A glutamate on a helix of the target, a phage excisionase from Betaproteobacteria, lies among leucine, isoleucine and valine side chains, an acidic group on a largely nonpolar patch. The binder that covers it is a nanobody of 126 residues, with three binding loops called CDR1, CDR2 and CDR3.

Target sequence: MKWVKLTKYCALSGDTPDAVYAKNRKRIWIEGIHYRKVEDGCIWINIEEVEKWVAQVPVQPQQRHVA

Starting nanobody: QVQLVESGGGLVQAGGSLRLSCAVSGRTSGIRAMGWFRQAPGKEREFVATIYWIGDYTLYADSVKGRFTISRDTAKNMVFLQMNSLKIEDTALYYCAVREPGSYGSGDYFGPYQYWGQGTQVTVSS

Backbone model:
């Protein structure tokens, strides 16, 4: 398992802390699986579980013009 | 637009090795990472390995750790997956994907892996 602090996750991924908070609040990510809050208020991200989750999220549709 | 071309798949005996390649063309300035994923018949697509551009930080699924190595060639925008000690359960269609920051638009979230290849088949025989 690979747990990293939220700040390292954001630096690697380019995601913002607010985007992470939103996923956690909406229960898109599950405490104990994708993240944990520790008693000092820090959030840790399991980036392996996040990568498993990202395999299944929708891609942004791209429409190509046909001439 | 970003295009991905996988290559290097094939049939190999258990215990053998294969090296997959993924070439990225088009606009590459937004890339944060590239990953390999796989899907066996009747199973969900699963994470295999990711390499992040910052620090060449690598991440592996537990099932492949110690056997597979992800690497990249920055100059060519290529990513490789060296697969050693292959097992029958590694049989799958292997996809590469490009990670950009996920989007939180007005009401929709799109995942950070916006571009996916068509896949290259790896078949491991006993």
């Amino acid at each position: 398992m690979k747990w990293v602090k939220l700040t390292k996750y954001c630096a690697l991924s380019g995601d913002t802390p607010d985007a992470v908070y939103a996923k956690n609040r909406k229960r898109i990510w599950i405490e104990g699986i994708h993240y944990r809050k520790v008693e000092d208020g820090c959030i840790w991200i399991n980036i392996e579980e996040v990568e498993k989750w990202v395999a299944q999220v929708p891609v942004q549709p791209q429409q190509r013009h046909v001439a | 637009q970003v295009q991905l071309v996988e290559s290097g798949g094939g049939l190999v005996q258990a215990g053998g090795s294969l090296r997959l390649s993924c070439a990225v063309s088009g606009r590459t300035s937004g890339i944060r990472a590239m990953g390999w994923f796989r899907q066996a018949p009747g199973k969900e697509r699963e994470f295999v390995a990711t390499i992040y551009w910052i620090g060449d930080y690598t991440l592996y699924a537990d099932s492949v750790k110690g056997r597979f190595t992800i690497s990249r060639d920055t100059a060519k925008n290529m990513v490789f997956l060296q697969m050693n000690s292959l097992k029958i359960e590694d049989t799958a269609l292997y996809y590469c994907a490009v990670r950009e920051p996920g989007s939180y638009g007005s009401g929709d979230y799109f995942g950070p892996y916006q571009y996916w290849g068509q896949g290259t088949q790896v078949t491991v025989s006993s």

Every structure and binding effect described here is computed, and none is measured. Residues are numbered sequentially along each chain, with no antibody numbering scheme. The glutamate is the target's E51, and at the start it receives hydrogen bonds from the binder's T50, Y52 and Y113 and a salt bridge from its R99. Each variant is made from, and compared with, the best design so far, called the baseline.

The first variant combines R32A in CDR1 with Y104S in CDR3. R32 rests against the target's S13, while Y104 has no settled partner. The pair is predicted to be harmless, but offers no gain and is not kept. Alanine still reaches S13, and the serine grazes the target's T16 and A19, which suggests that neither large side chain is essential here.

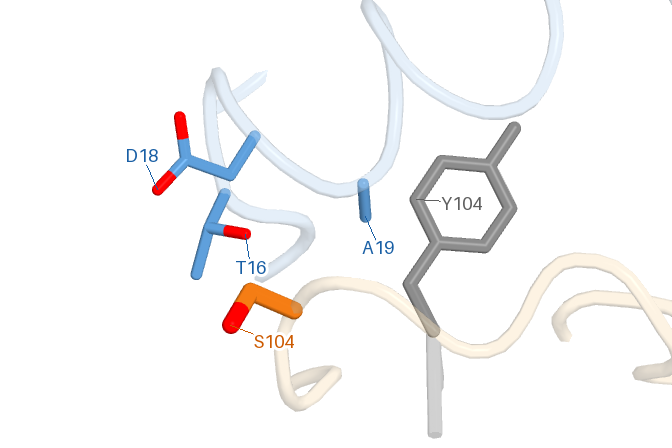
Y104S near target T16, D18 and A19, with the old side chain gray, the new one orange and target residues blue. Throughout, dashed lines are the polar contacts of just the one model drawn; the text goes by what most predictions agree on, which may be fewer bonds.

P112D replaces a CDR3 proline that lies against the target's V54. Predicted affinity is much lower, and the variant cannot be placed reliably on the target. A carboxylate may be unwelcome beside a nonpolar valine and close to the acidic E51.

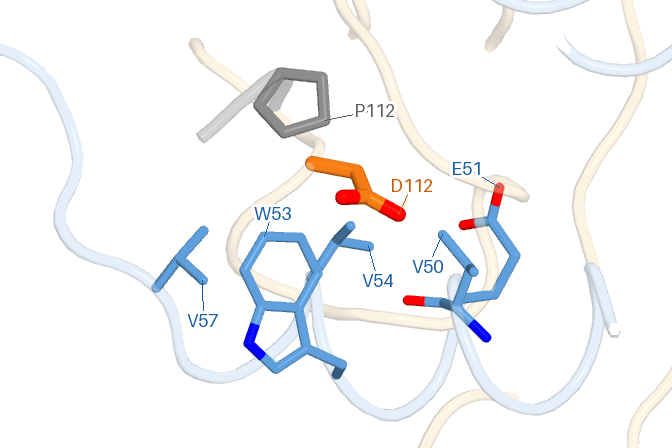
P112D laid onto the baseline pose, among target V50, E51, W53, V54 and V57.

One position earlier, G111P alters a glycine that only brushes the target's V57 and P58. Predicted affinity is about the same, and the baseline stands. The binder shifts and the proline finds no lasting contact. Its F110 leaves the target's V59 while its G102 gains a backbone hydrogen bond with the target's G14, so gains and losses may cancel.

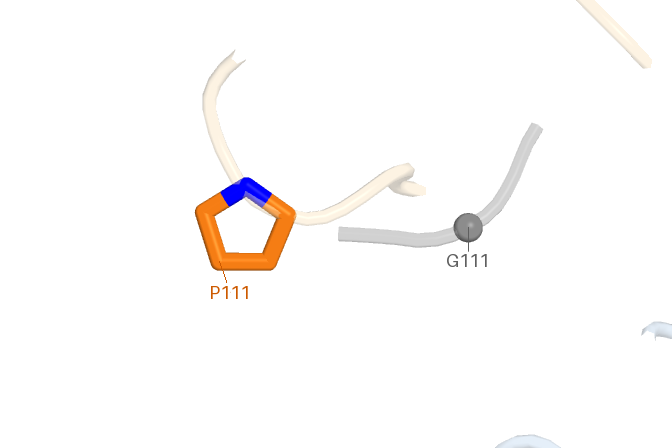
G111P, with no target residue near enough to be drawn.

Q114L changes a CDR3 glutamine that hydrogen bonds to the backbone of the target's Q60. The edit is predicted to be helpful and enters the baseline. Leucine settles against the target's V54, and burying this nonpolar surface plausibly outweighs the lost bond. The pose also moves, which may contribute: the binder's E44 meets the target's Q56, while its Y113 lets go of E51.

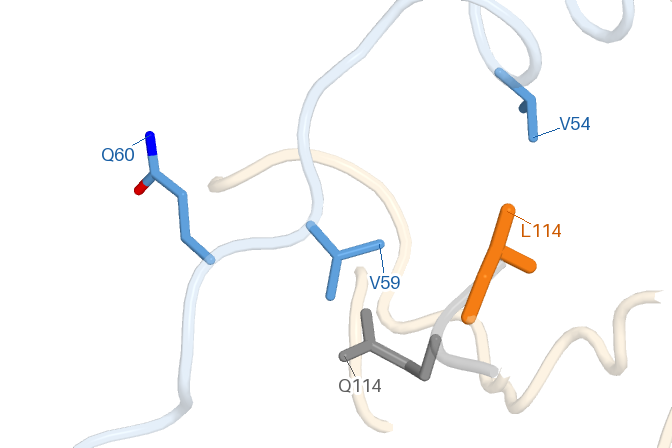
Q114L with target V54, V59 and Q60.

In CDR2, Y52I replaces a tyrosine that leans on the target's L12 and hydrogen bonds to E51. This is predicted to be very harmful, and no dependable pose emerges. Isoleucine lacks both the ring and the hydroxyl, so this variant alone cannot tell which loss matters.

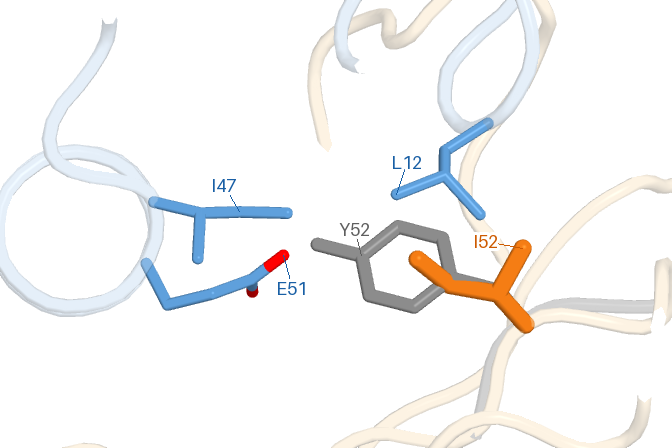
Y52I laid onto the baseline pose, beside target L12, I47 and E51.

Y104R edits a CDR3 tyrosine that, in the current baseline, lies against the target's D15, K23 and W53. Predicted affinity hardly moves, and tyrosine stays. The pose adjusts, leaving arginine without a steady partner. The tyrosine's contacts therefore seem dispensable, extensive as they look.

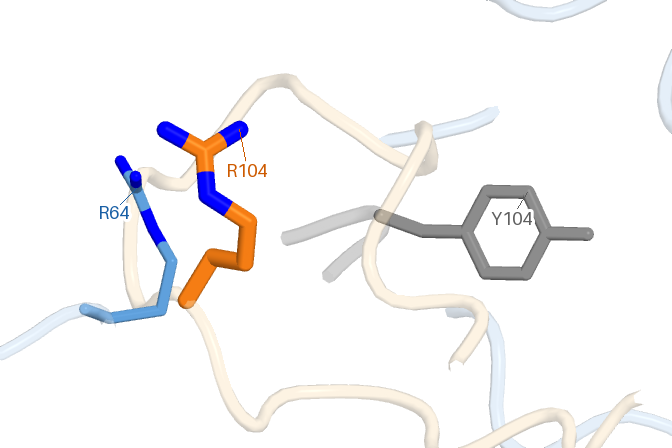
Y104R near target R64.

S106T and Y109W are made together, at CDR3 positions that have no consistent contact with the target. They are predicted to be harmless, with no advantage to carry forward. Tryptophan reaches the target's I28, V57 and P58, and the binder's R45 bonds to the backbone of V57, but its E44 parts from the target's Q56. The shifted pose appears to exchange contacts without net benefit.

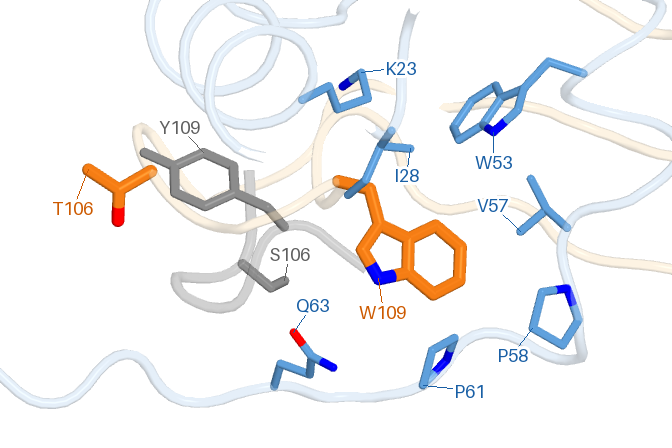
Y109W and S106T, with target residues including I28, W53, V57 and P58.

Another pair joins Y52F with Y113R. Y52 touches the target's L12 and bonds to E51, whereas Y113 now only skims the target's R64. Predicted affinity is higher, and both edits pass into the baseline. In an altered pose, F52 covers the target's L12 and S13, and R113 lightly meets its H65. Neither edit can be credited alone. The hydroxyl at position 52 is evidently expendable in this setting, however, which points to the missing ring as the trouble with Y52I.

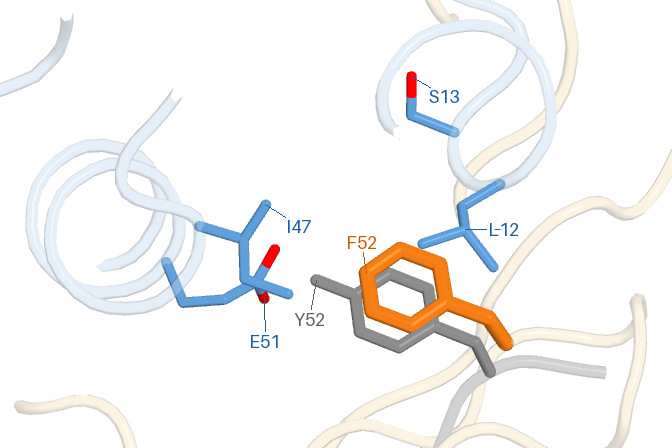
Y52F with target L12, S13, I47 and E51.

F52L then exchanges the ring lying on the target's L12 and S13 for a branched side chain. Predicted affinity is far lower, and the binder's placement becomes uncertain. Leucine and isoleucine are both hydrophobic, yet neither substitutes for tyrosine or phenylalanine. This surface probably needs the reach and flat face of an aromatic ring.

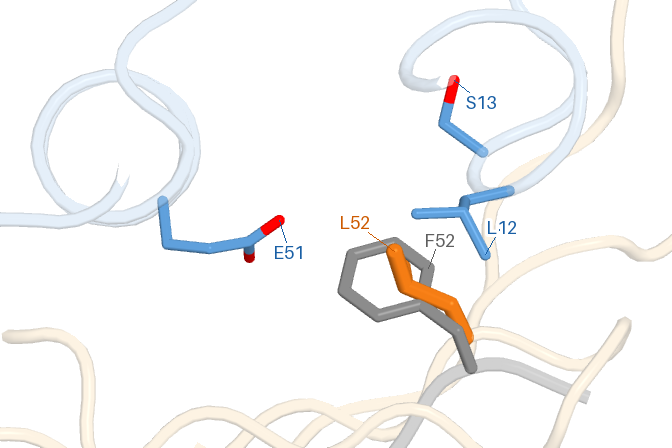
F52L beside target L12, S13 and E51.

P112H revisits the CDR3 proline, which by now rests on the target's D15. The change is predicted to be harmless, though no better, and proline remains. As the pose shifts, histidine hydrogen bonds to D15 and lies against the target's W53. Proline itself is thus not required in this baseline. The earlier result with aspartate may reflect its negative charge, although that edit starts from a different pose.

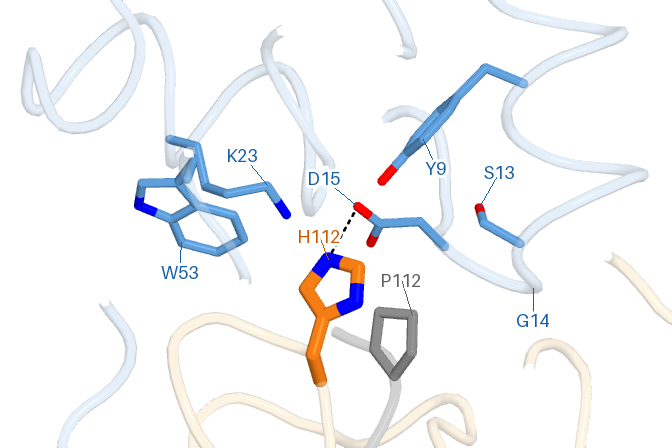
P112H among target Y9, S13, G14, D15, K23 and W53.

T50K puts lysine in place of a CDR2 threonine that touches the target's E51 and hydrogen bonds to it. The edit is predicted to be strongly harmful. Lysine does form a salt bridge with E51, but the binder moves, and its R32 loses a hydrogen bond to the backbone of the target's A11. A likely explanation is that a long cation fits poorly where a short side chain already reaches, especially with the binder's R99 paired to the same glutamate.

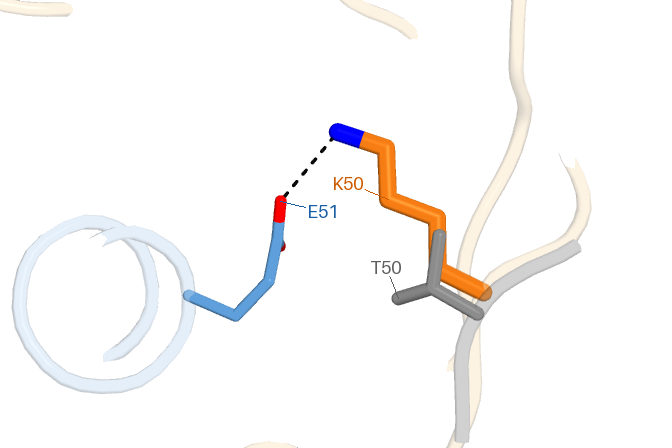
T50K facing target E51.

R99M replaces that CDR3 arginine, the salt bridge partner of the target's E51. Predicted affinity falls steeply, and no convincing pose is found. Methionine preserves much of arginine's length, so the loss of charge and hydrogen bond donors is the probable cause.

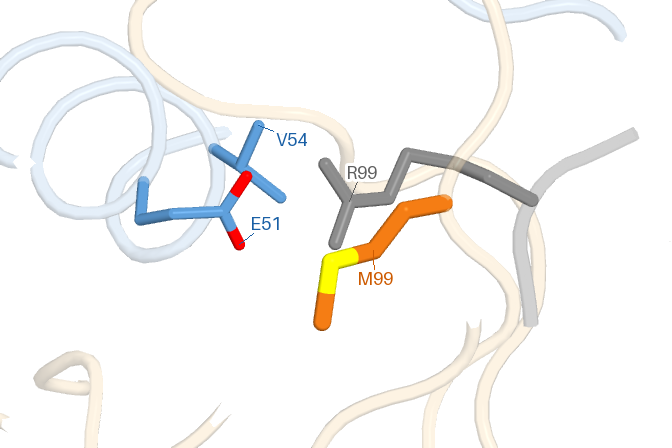
R99M laid onto the baseline pose, by target E51 and V54.

F110Y adds a hydroxyl to a CDR3 ring that sits against the target's H65. With predicted affinity essentially unchanged, the baseline keeps phenylalanine. The tyrosine contacts the target's I28 and uses its backbone to hydrogen bond to the target's K23. Such a bond needs no hydroxyl, which may be why the addition brings little.

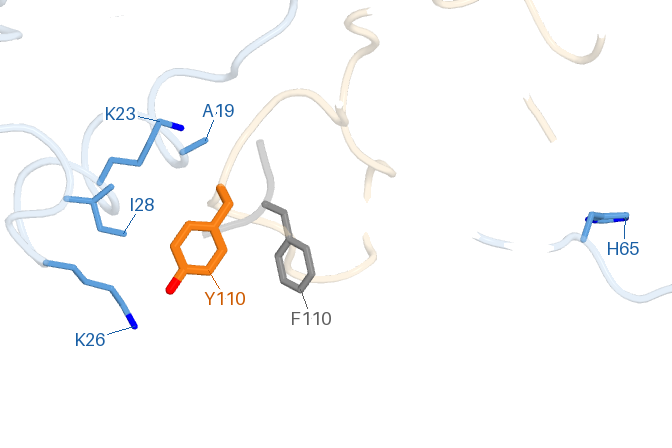
F110Y with target A19, K23, K26, I28 and H65.

Back in CDR2, I54R changes an isoleucine in contact with the target's L12. It is predicted to be harmless, without improving on the baseline. Arginine keeps only a glancing touch on L12, and the binder's R32 loses its bond to the target's A11 as its Y109 picks up the target's I28. Tolerance of so different a side chain suggests that this position lies at the rim of the interface.

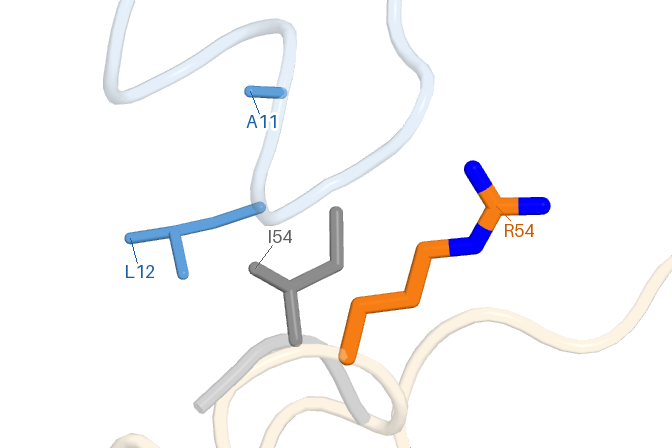
I54R next to target A11 and L12.

G111H gives a side chain to the glycine that now faintly touches the target's D15, A19 and H65. Predicted affinity stays level, so glycine is retained. Histidine lies against the target's W53 and V57, and the contacts do not explain why this added packing yields nothing.

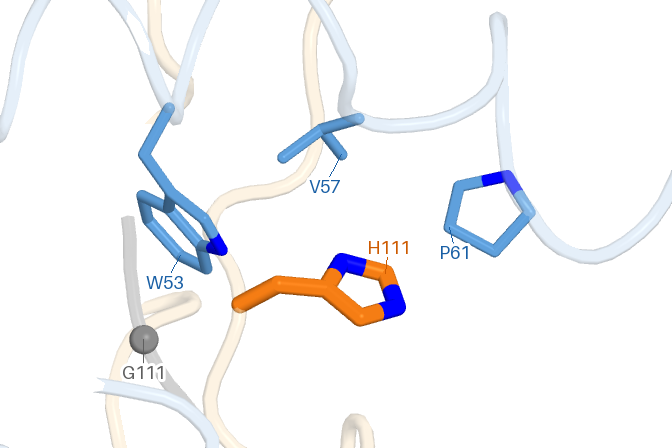
G111H near target W53, V57 and P61.

R99N substitutes a small polar amide for the arginine paired with the target's E51. The predicted effect is very harmful, leaving no trustworthy pose. Asparagine can donate hydrogen bonds, but it is neutral and probably too short to reach the carboxylate.

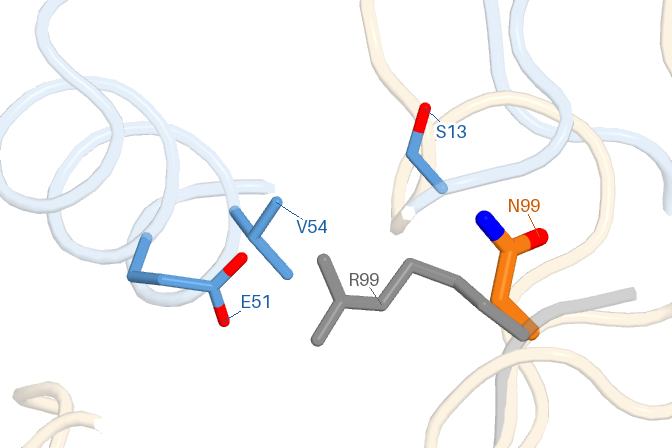
R99N laid onto the baseline pose, with target S13, E51 and V54.

R99H places histidine at the site of the same salt bridge. Predicted affinity is lower, though less severely than with methionine or asparagine, and arginine stays. Histidine holds a hydrogen bond to the target's E51 in a shifted pose. The series suggests that a donor able to reach the glutamate recovers part of what a long, charged arginine provides.

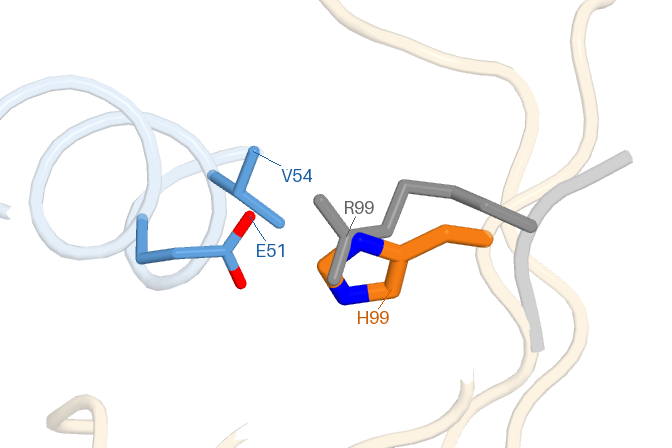
R99H with target E51 and V54.

P101K changes a CDR3 proline that rests on the target's G14. Predicted affinity is much higher, and this variant becomes the baseline. Lysine touches the same glycine and shows no salt bridge. The pose shifts, bringing the binder's Y109 onto the target's W53 and V57 and breaking the bond from its R32 to the target's A11. Removing proline may let the loop settle better, and a positive charge may suit the target's nearby D15, but the contacts alone do not account for so large a gain.

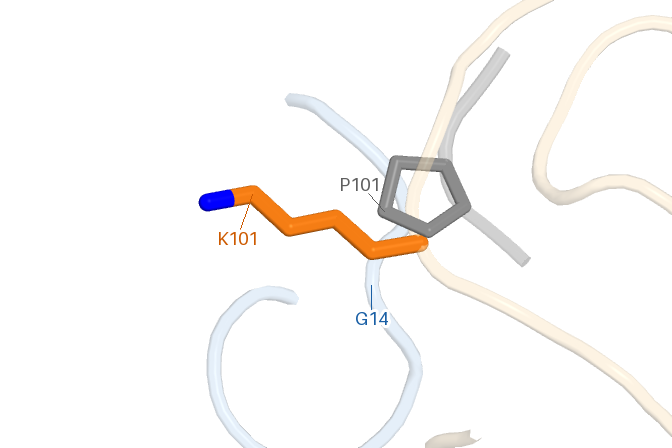
P101K beside target G14.

F110M and G111K alter neighbors in CDR3. In this baseline F110 lies on the target's A19 and A22 and bonds through its backbone to K23, while G111 just brushes the target's D15 and K23. Together the edits are predicted to be harmful, and they are dropped. Methionine meets the target's K23 and I28, and the new lysine meets its V57. Although the pose gains other contacts, the binder's Y109 leaves W53 and V57, and its K101 leaves the target's G14. This rearrangement may be the cost, but it cannot be assigned to either edit separately.

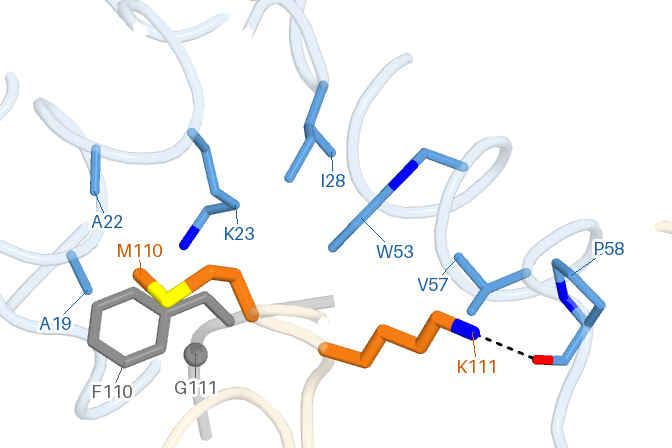
F110M and G111K among target A19, A22, K23, I28, W53, V57 and P58.

The best design overall carries Y52F, P101K, Y113R and Q114L. Its interface is modelled with confidence, and its predicted affinity is much higher than that of the starting nanobody.

Final nanobody: QVQLVESGGGLVQAGGSLRLSCAVSGRTSGIRAMGWFRQAPGKEREFVATIFWIGDYTLYADSVKGRFTISRDTAKNMVFLQMNSLKIEDTALYYCAVREKGSYGSGDYFGPRLYWGQGTQVTVSS

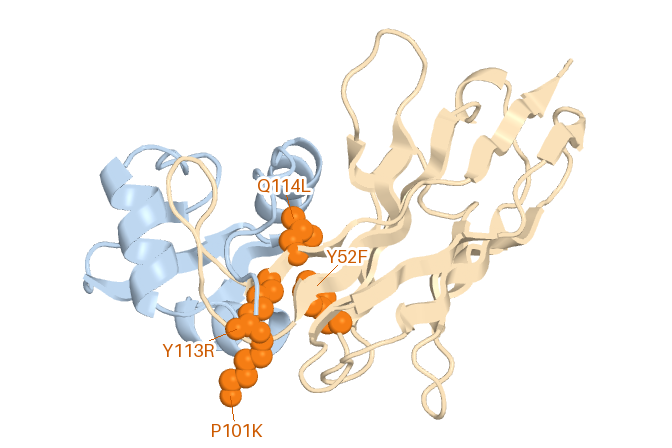
The whole final complex, with the target pale blue, the binder pale orange and the side chains that differ from the start as orange spheres.

Against this target, the predictions favor a binder that meets E51 with arginine at position 99 and a short hydrogen bonding threonine at 50. Around that polar center they favor nonpolar packing, with an aromatic ring at 52 over the target's L12 and S13, and leucine at 114 against its V54 and V57. The binder's framework residues F37, R45 and F47 and its CDR2 residues Y57 and L59 extend the modelled interface, though no edit tests them. In CDR3, lysine is strongly preferred to proline at 101, in a pose that puts Y109 on the target's W53 and V57.

The predictions disfavor neutral or shorter replacements at binder position 99, lysine at 50, aliphatic side chains at 52, aspartate at 112, and the combination of methionine at 110 with lysine at 111. Binder positions 32, 54, 104 and 106 tolerate the edits tried but gain nothing from them. A new contact, even a salt bridge, is favored only when the interface as a whole accommodates it.